Tuning a minibinder against archaeal IF-2 subunit beta

The surface this binder covers has two parts: the target's N-terminal helix with the loop that follows it, and a set of strands near its C-terminus. The target is translation initiation factor IF-2 subunit beta from a Candidatus Bathyarchaeota archaeon, and the binder is an 82-residue miniprotein.

Target sequence: MADTQYLEWLERGLSKVPLSKGRERLEIPPLKIHFEGNKTIISNLNKIAEIIERDQHQVFKYLVKRLATSGAVFEERAIIKGRFREDQISSVLNEFITTYVTCPVCKRPDTRLVKGENKVIFLACSACGARVSVKRI

Starting binder: GPYRIRPVAPEPQEVRGFPAYLYRAEDKNGNLVAALVEIEGLLIVIFDGPPKSARERETVREIERLVLEFAEREDLKLVILQ

The two are predicted to dock like this:
């Protein structure tokens, strides 16, 4: 049986959720990578972090963890130990952005991570107001 | 507990061109506390605005606990809207 109250809440909530497939709202420039010996240098990670409105060091920590290596950021250079192809690093970076930056509801990057109850982490979107559960970094 | 989640109907409904399961989160008296929609791998939880009292905040916390368990069990991504 249709409940008027239910239908009102449903319509209000669904009006905020674009369920369209395949629409991308965030475009990331290609990584600028070169090698110096047994190290991979990313020269534009700071620009990418600025675009997604995240701390470059947070993004870098995720990269080195997922690549199972170590490194440091010095000035405008992100330095990681080992020789990694651009597609390897790009894949990890895209995983970070999709998981922890892009709102899965509205596809905008206007988001932040907040702590919820029971050690749950939410991606909170300031553009659409949604809170989306994510796993810990 | 004092809250439960039950389906609106046993069959999926068509919502925005996708199959969707609709649920009610109810208190012990059957009053609607949140509308739930399972659609495209999401469990969308819709409250009647932000909570305005300590009682309402506790209700929201209890519902969030239930829906998190439900979403984990059904392998759904939880989306909470106020």
């Amino acid at each position: 049986m249709a409940d008027t109250q239910y239908l009102e809440w449903l319509e209000r909530g669904l009006s905020k959720v674009p369920l369209s497939k395949g629409r991308e709202r965030l475009e990331i420039p290609p990584l600028k990578i070169h090698f110096e010996g047994n190290k991979t240098i990313i020269s534009n990670l700071n620009k990418i972090a600025e675009i997604i409105e995240r701390d470059q060091h947070q993004v870098f920590k995720y990269l080195v963890k997922r690549l199972a290596t170590s490194g440091a950021v010095f000035e405008e250079r992100a330095i990681i130990k080992g020789r990694f192809r651009e597609d390897q690093i790009s894949s990890v970076l895209n995983e970070f952005i999709t998981t922890y930056v892009t709102c899965p509801v509205c596809k905008r990057p206007d988001t932040r991570l907040v702590k919820g109850e029971n050690k749950v982490i939410f991606l909170a979107c300031s553009a659409c107001g949604a809170r989306v559960s994510v796993k810990r970094i | 507990g004092p809250y439960r989640i039950r389906p609106v109907a046993p069959e999926p409904q068509e919502v925005r061109g996708f199959p969707a399961y609709l649920y009610r989160a109810e208190d012990k008296n059957g009053n609607l506390v949140a509308a739930l929609v399972e659609i495209e791998g999401l469990l969308i939880v819709i409250f009647d605005g932000p909570p305005k009292s300590a009682r309402e905040r506790e209700t929201v916390r209890e519902i969030e606990r239930l829906v998190l368990e439900f979403a984990e069990r059904e392998d759904l991504k939880l989306v909470i809207l106020q």

At the outset, the binder's sheet lies against Y6, W9 and L10 of the target helix, while its sixth strand pairs with the target's backbone at R131 and S133. Each variant is compared with the parent sequence, meaning the best design so far. All structures and changes in binding described here come from computation, and none has been measured.

1. I46→H + L78→W + I80→V is predicted to impair binding. The variant has no reliable pose, so only the old contacts can guide us. Binder I46 rests on target W9, L10 and G13, while binder L78 and I80 form the backbone pairing with target S133 and R131, and I80 also touches target F122. A polar ring on a greasy helix face, extra bulk at 78 or a shorter side chain at 80 could each be responsible.

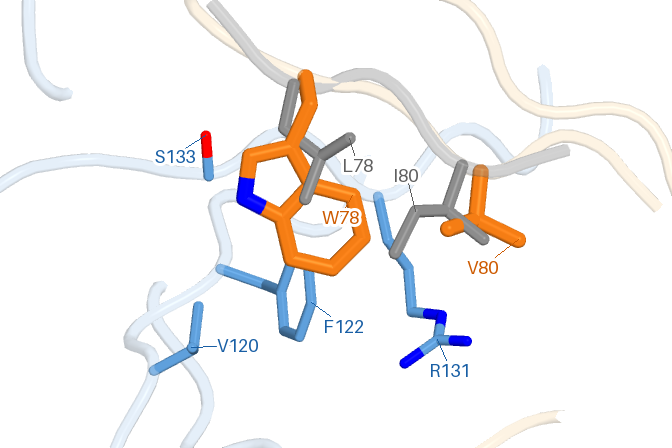
L78→W and I80→V near target V120, F122, R131 and S133, with old side chains in gray, new ones in orange and target residues in blue. These views use one predicted model apiece and draw its polar contacts as dashes; a bond that most other predictions lack is treated as absent in the text.

2. With V8→L + V37→L + I44→N, predicted binding is essentially unchanged. Binder L8, in a loop, adds target M1 to its contact with Y6, and binder L37, in the fourth strand, reaches target L14 as well as L10. The polar N44, however, gives up the contact that isoleucine makes with target V17. Gains and losses may cancel, and the parent sequence stays.

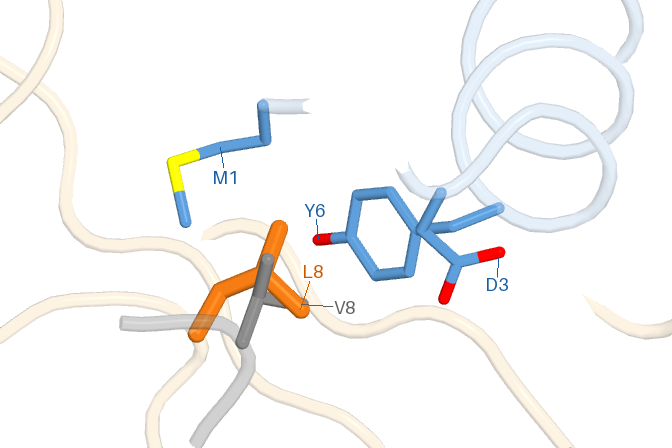
V8→L beside target M1, D3 and Y6.

3. R24→F makes no real difference in silico. In the binder's third strand, arginine forms a salt bridge with target D3 and leans on Y6, whereas phenylalanine keeps only the Y6 contact. The salt bridge therefore looks dispensable, as exposed ion pairs often are. The swap is not kept.

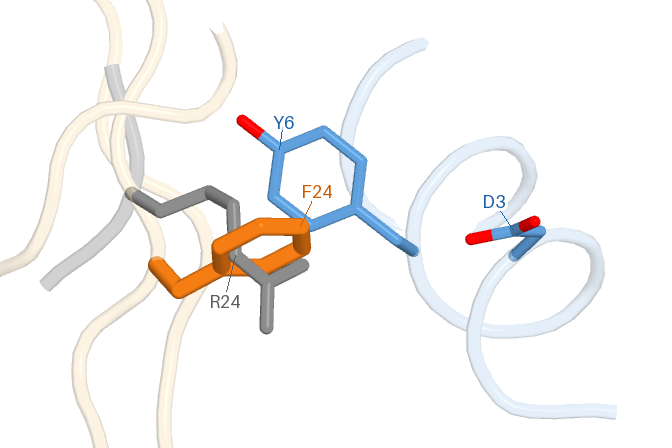
R24→F with target D3 and Y6.

4. F47→Y + K77→V + L81→M leaves computed binding about level, and is set aside. Binder position 47 bonds to target R12 through its backbone, which tyrosine does equally well. Valine at 77 only grazes target V132, where the lysine makes firmer contact. Near the binder's C-terminus, methionine at 81 holds on to target A130 and trades G13 for K16.

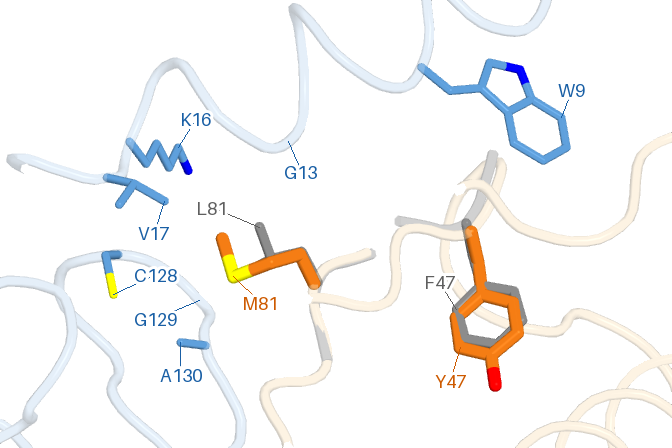
L81→M and F47→Y among target W9, G13, K16, V17 and A130.

5. L22→M is computed to be neutral. Both side chains reach from the binder's third strand to target Y6, and their similar size and hydrophobicity probably make them interchangeable here. The parent sequence keeps leucine.

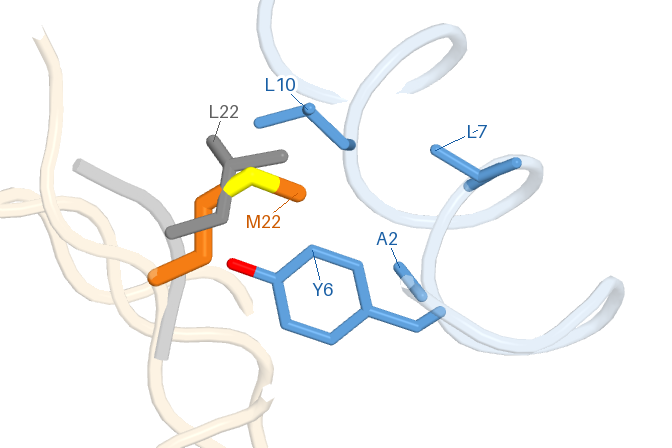
L22→M next to target A2, Y6, L7 and L10.

6. K77→R is predicted to improve binding. From the binder's sixth strand, lysine touches only target V132. Arginine keeps that contact, adds P104 and hydrogen-bonds to the target backbone at T99. Elsewhere, binder D48 gains a salt bridge with target R12. Arginine's longer reach and hydrogen-bonding guanidinium group probably supply an anchor that neither lysine nor valine provides. This variant becomes the parent sequence.

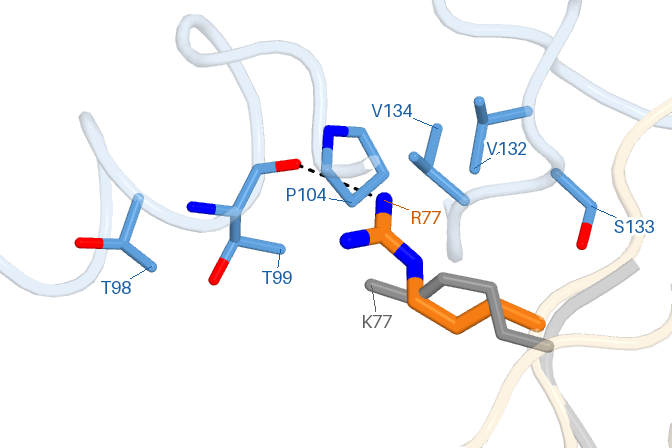
K77→R with target T99, P104, V132 and S133.

7. Computed binding goes down with Y23→F + V79→K, and the complex can no longer be placed with confidence. In the parent sequence, binder Y23 bonds to target Y6 through its backbone, and binder V79 nestles against target V105 and V132. Putting a long, charged lysine into that nonpolar spot is a plausible cause, but the lost tyrosine hydroxyl may matter too.

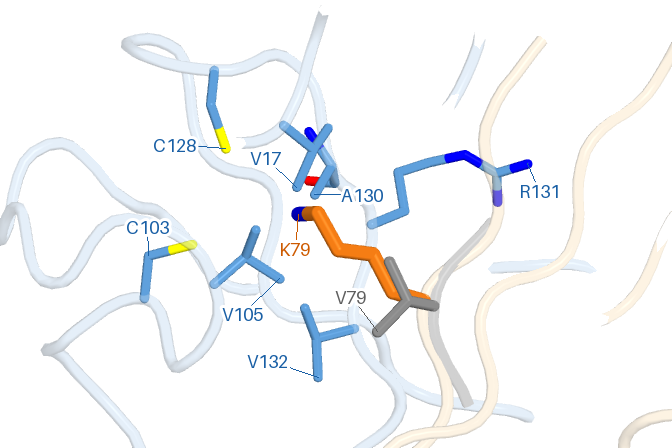
V79→K, with the variant laid onto the earlier design's pose, among target V17, V105, A130 and V132.

8. L81→V underperforms in silico. Binder L81 touches G13, V17 and A130 of the target, bridging the two parts of the site, and the variant yields no trustworthy pose. Since methionine is tolerated here in variant 4, valine is probably too short to span the gap.

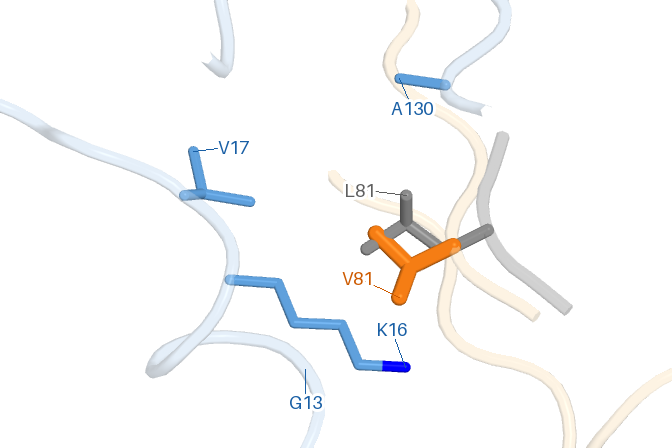
L81→V facing target G13, K16, V17 and A130.

9. I46→K + E64→T is computed to be strongly unfavorable. No dependable pose remains. Lysine puts a charge where isoleucine meets target W9, L10 and G13, and threonine removes the salt bridge from the binder's helix to target R131. The effects cannot be separated, although this variant and variant 1 both suggest that position 46 should stay nonpolar.

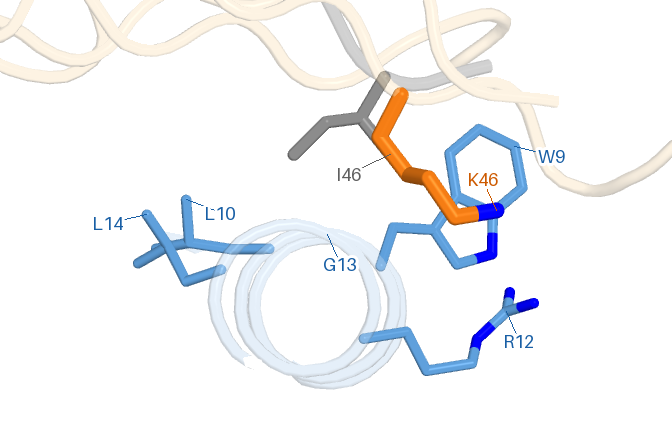
I46→K against target W9, L10, R12, G13 and L14.

10. For V33→K + E74→K, predicted binding is improved. Binder position 33, in the fourth strand, only brushes target W9 before and after, and position 74, in the helix, has no lasting target contact. Elsewhere, binder L42 picks up target P104 and binder E64 loses its salt bridge with target R131, among other shifts. The binder becomes more positive, but the contacts at the swapped positions do not explain the gain. Both lysines are carried forward.

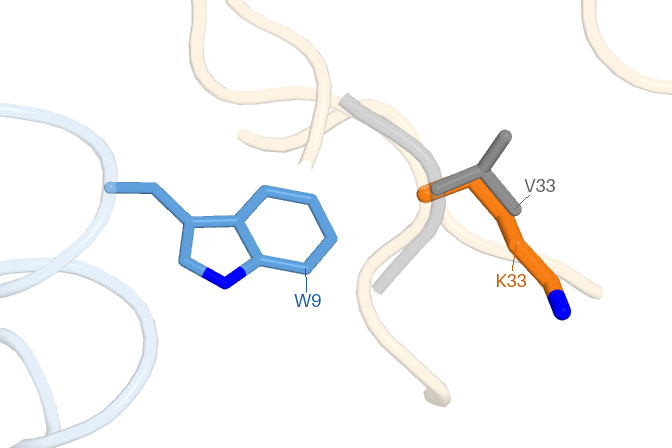
V33→K near target W9.

11. Y23→M reduces predicted binding. The backbone hydrogen bond to target Y6 survives, but the neighboring binder L22 loses its contact with Y6, and binder L42 slips off target P104. Tyrosine may help hold the binder's sheet in shape, a role that a flexible methionine would fill less well.

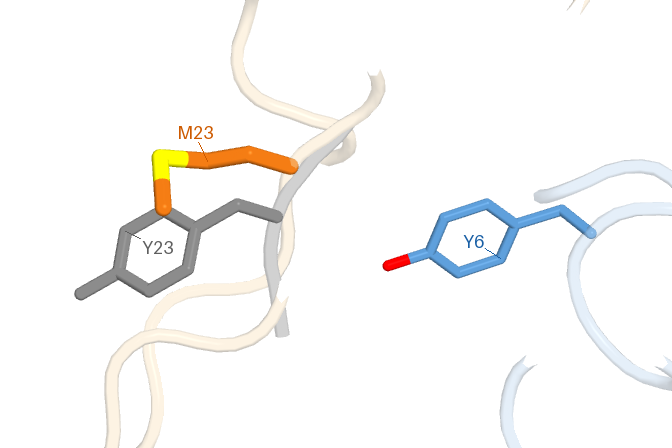
Y23→M beside target Y6.

12. Computed binding hardly moves with A35→I. From the binder's fourth strand, alanine touches only target Y6, while isoleucine also reaches W9 and L10. Meanwhile, binder R24 loses its salt bridge with target D3, and binder L32 loses touch with target Q5. The extra bulk seems to rearrange the interface without net benefit, so alanine stays.

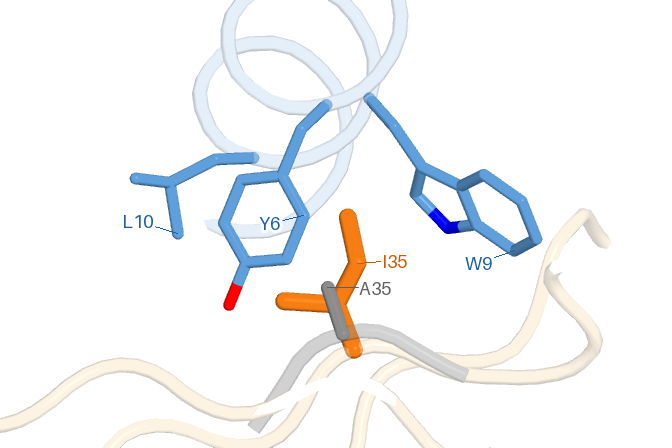
A35→I with target Y6, W9 and L10.

13. V79→L is predicted to impair binding severely. Leucine keeps target V105 but leaves V132 for V17. The hydrogen bond from binder R77 to target T99 disappears, as does the one from the backbone of binder D48 to target R12. Leucine is still nonpolar, so the likely problem is shape: this strand position seems to need a compact, beta-branched side chain, which would also fit the result with lysine in variant 7.

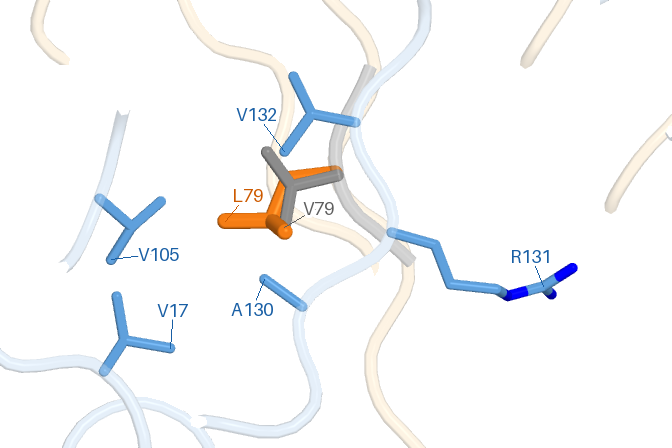
V79→L among target V17, V105, A130, R131 and V132.

14. P10→L leaves predicted binding where it is. Neither residue at this binder loop position makes a stable contact with the target, and the loss of binder V8's contact with target M1 has no evident cost. Proline is retained.

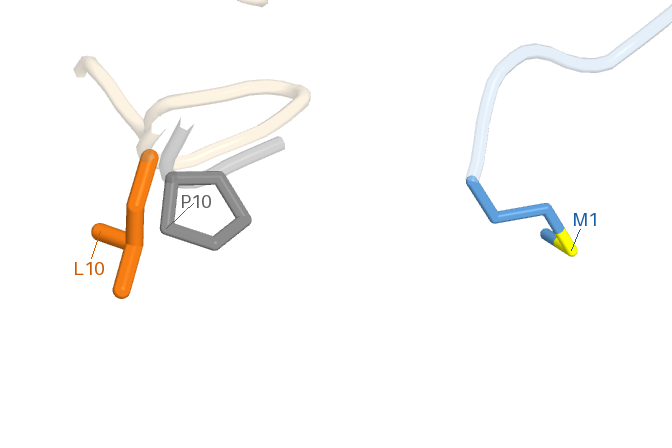
P10→L near target M1.

15. K33→R + L42→I + D48→H is computed to be unfavorable. Binder position 33 still skims target W9, and 42 still touches target P104. Histidine at loop position 48 preserves the contacts with target W9 and the backbone bond to R12, but lacks the negative charge for a salt bridge with R12. That loss is the most obvious suspect, though it is not tested alone, and binder R77 also loses a hydrogen bond to target S133.

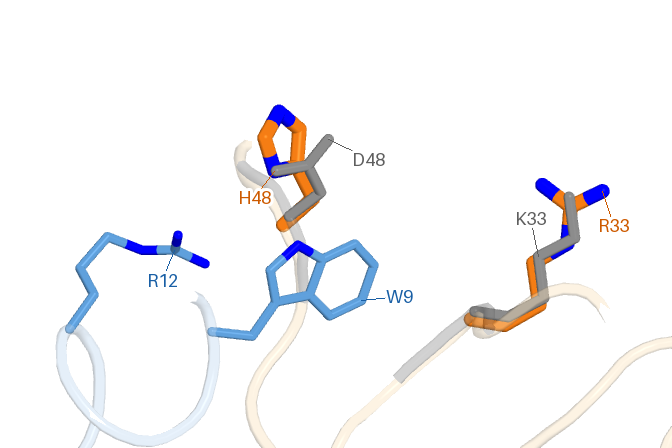
D48→H and K33→R with target W9 and R12.

16. With V8→L + F47→V + L68→R, computed binding goes down sharply and the pose becomes uncertain. Binder V8 touches target M1, A2 and Y6, but leucine is tolerated there in variant 2, which points toward the other swaps. Valine at 47 removes an aromatic ring that may support the loop bonding to target R12. Arginine at 68 places a charge where the binder's helix meets the nonpolar target V120.

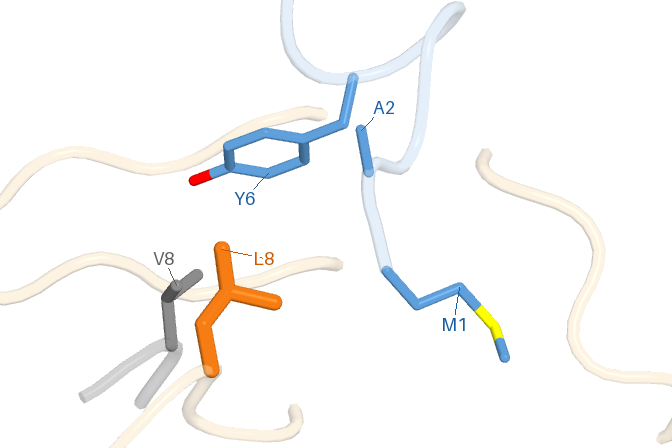
V8→L beside target M1, A2 and Y6.

17. A25→V outperforms the parent sequence in silico and replaces it. Neither side chain at this position in the binder's third strand has a steady target contact, and the small losses elsewhere do not account for the gain. Valine suits beta strands better than alanine does, so it may firm up the sheet that faces the target helix.

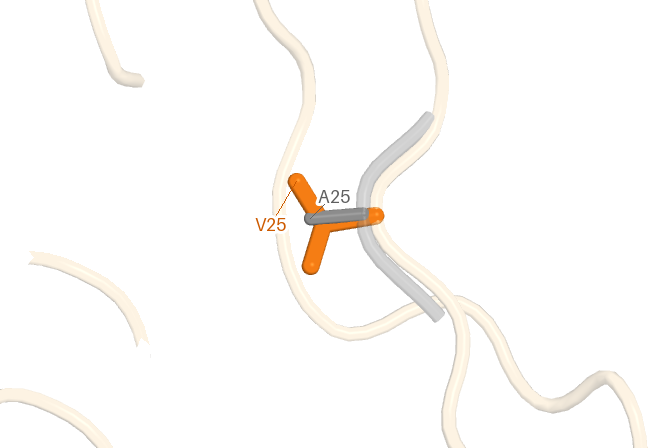
A25→V, with no target residue close enough to be drawn.

18. V45→I + R55→K + D75→N is computed to be favorable, and all three swaps are kept. Binder positions 45, in the fifth strand, and 55, in the helix, have no persistent target contact before or after. Loop residue D75 grazes target K135, and asparagine gives up even that. The interface offers no explanation, and no single swap can take the credit.

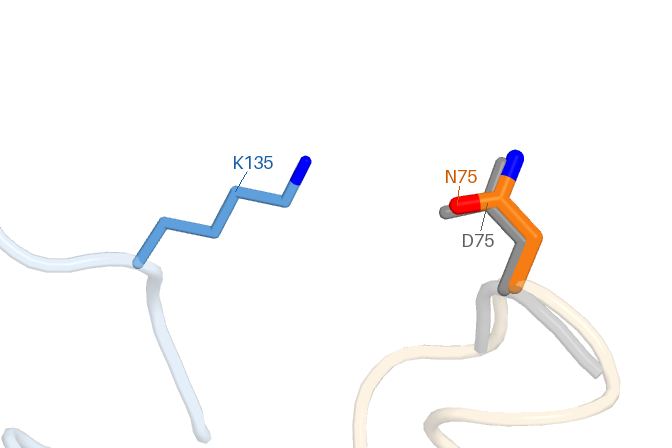
D75→N near target K135.

The best design is variant 18, which carries A25→V + V33→K + V45→I + R55→K + E74→K + D75→N + K77→R. Its predicted binding is far better than that of the starting binder, and its interface is modelled with confidence.

Final binder: GPYRIRPVAPEPQEVRGFPAYLYRVEDKNGNLKAALVEIEGLLIIIFDGPPKSAKERETVREIERLVLEFAERKNLRLVILQ

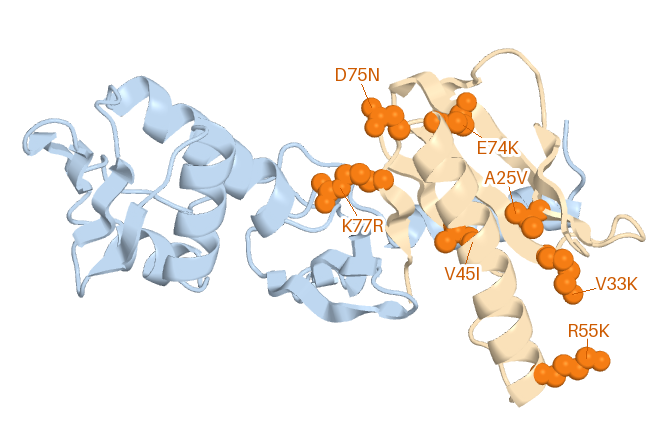
The whole final complex, with the target in pale blue, the binder in pale orange and the side chains that differ from the start as orange spheres.

Against this target, the predictions favor a nonpolar face over helix residues Y6, W9 and L10, supplied by binder L22, L32, A35 and I46, with aspartate at binder position 48 to pair with target R12. On the target's strands, they favor intact backbone pairing from binder L78 and I80 to S133 and R131. Around that pairing, the binder does best with arginine at 77 to reach the target backbone at T99, a compact valine at 79 against target V105 and V132, and a side chain as long as leucine at 81. Tyrosine at binder position 23 is worth keeping, and positions with little or no target contact are worth varying, since most of the retained swaps lie there.

The predictions argue against lengthening the binder's side chain at 79 or shortening the one at 81. With less certainty, because those swaps come in combinations, they also argue against polar or charged residues at 46 and 68, and against giving up the aromatic ring at 47 or the negative charge at 48.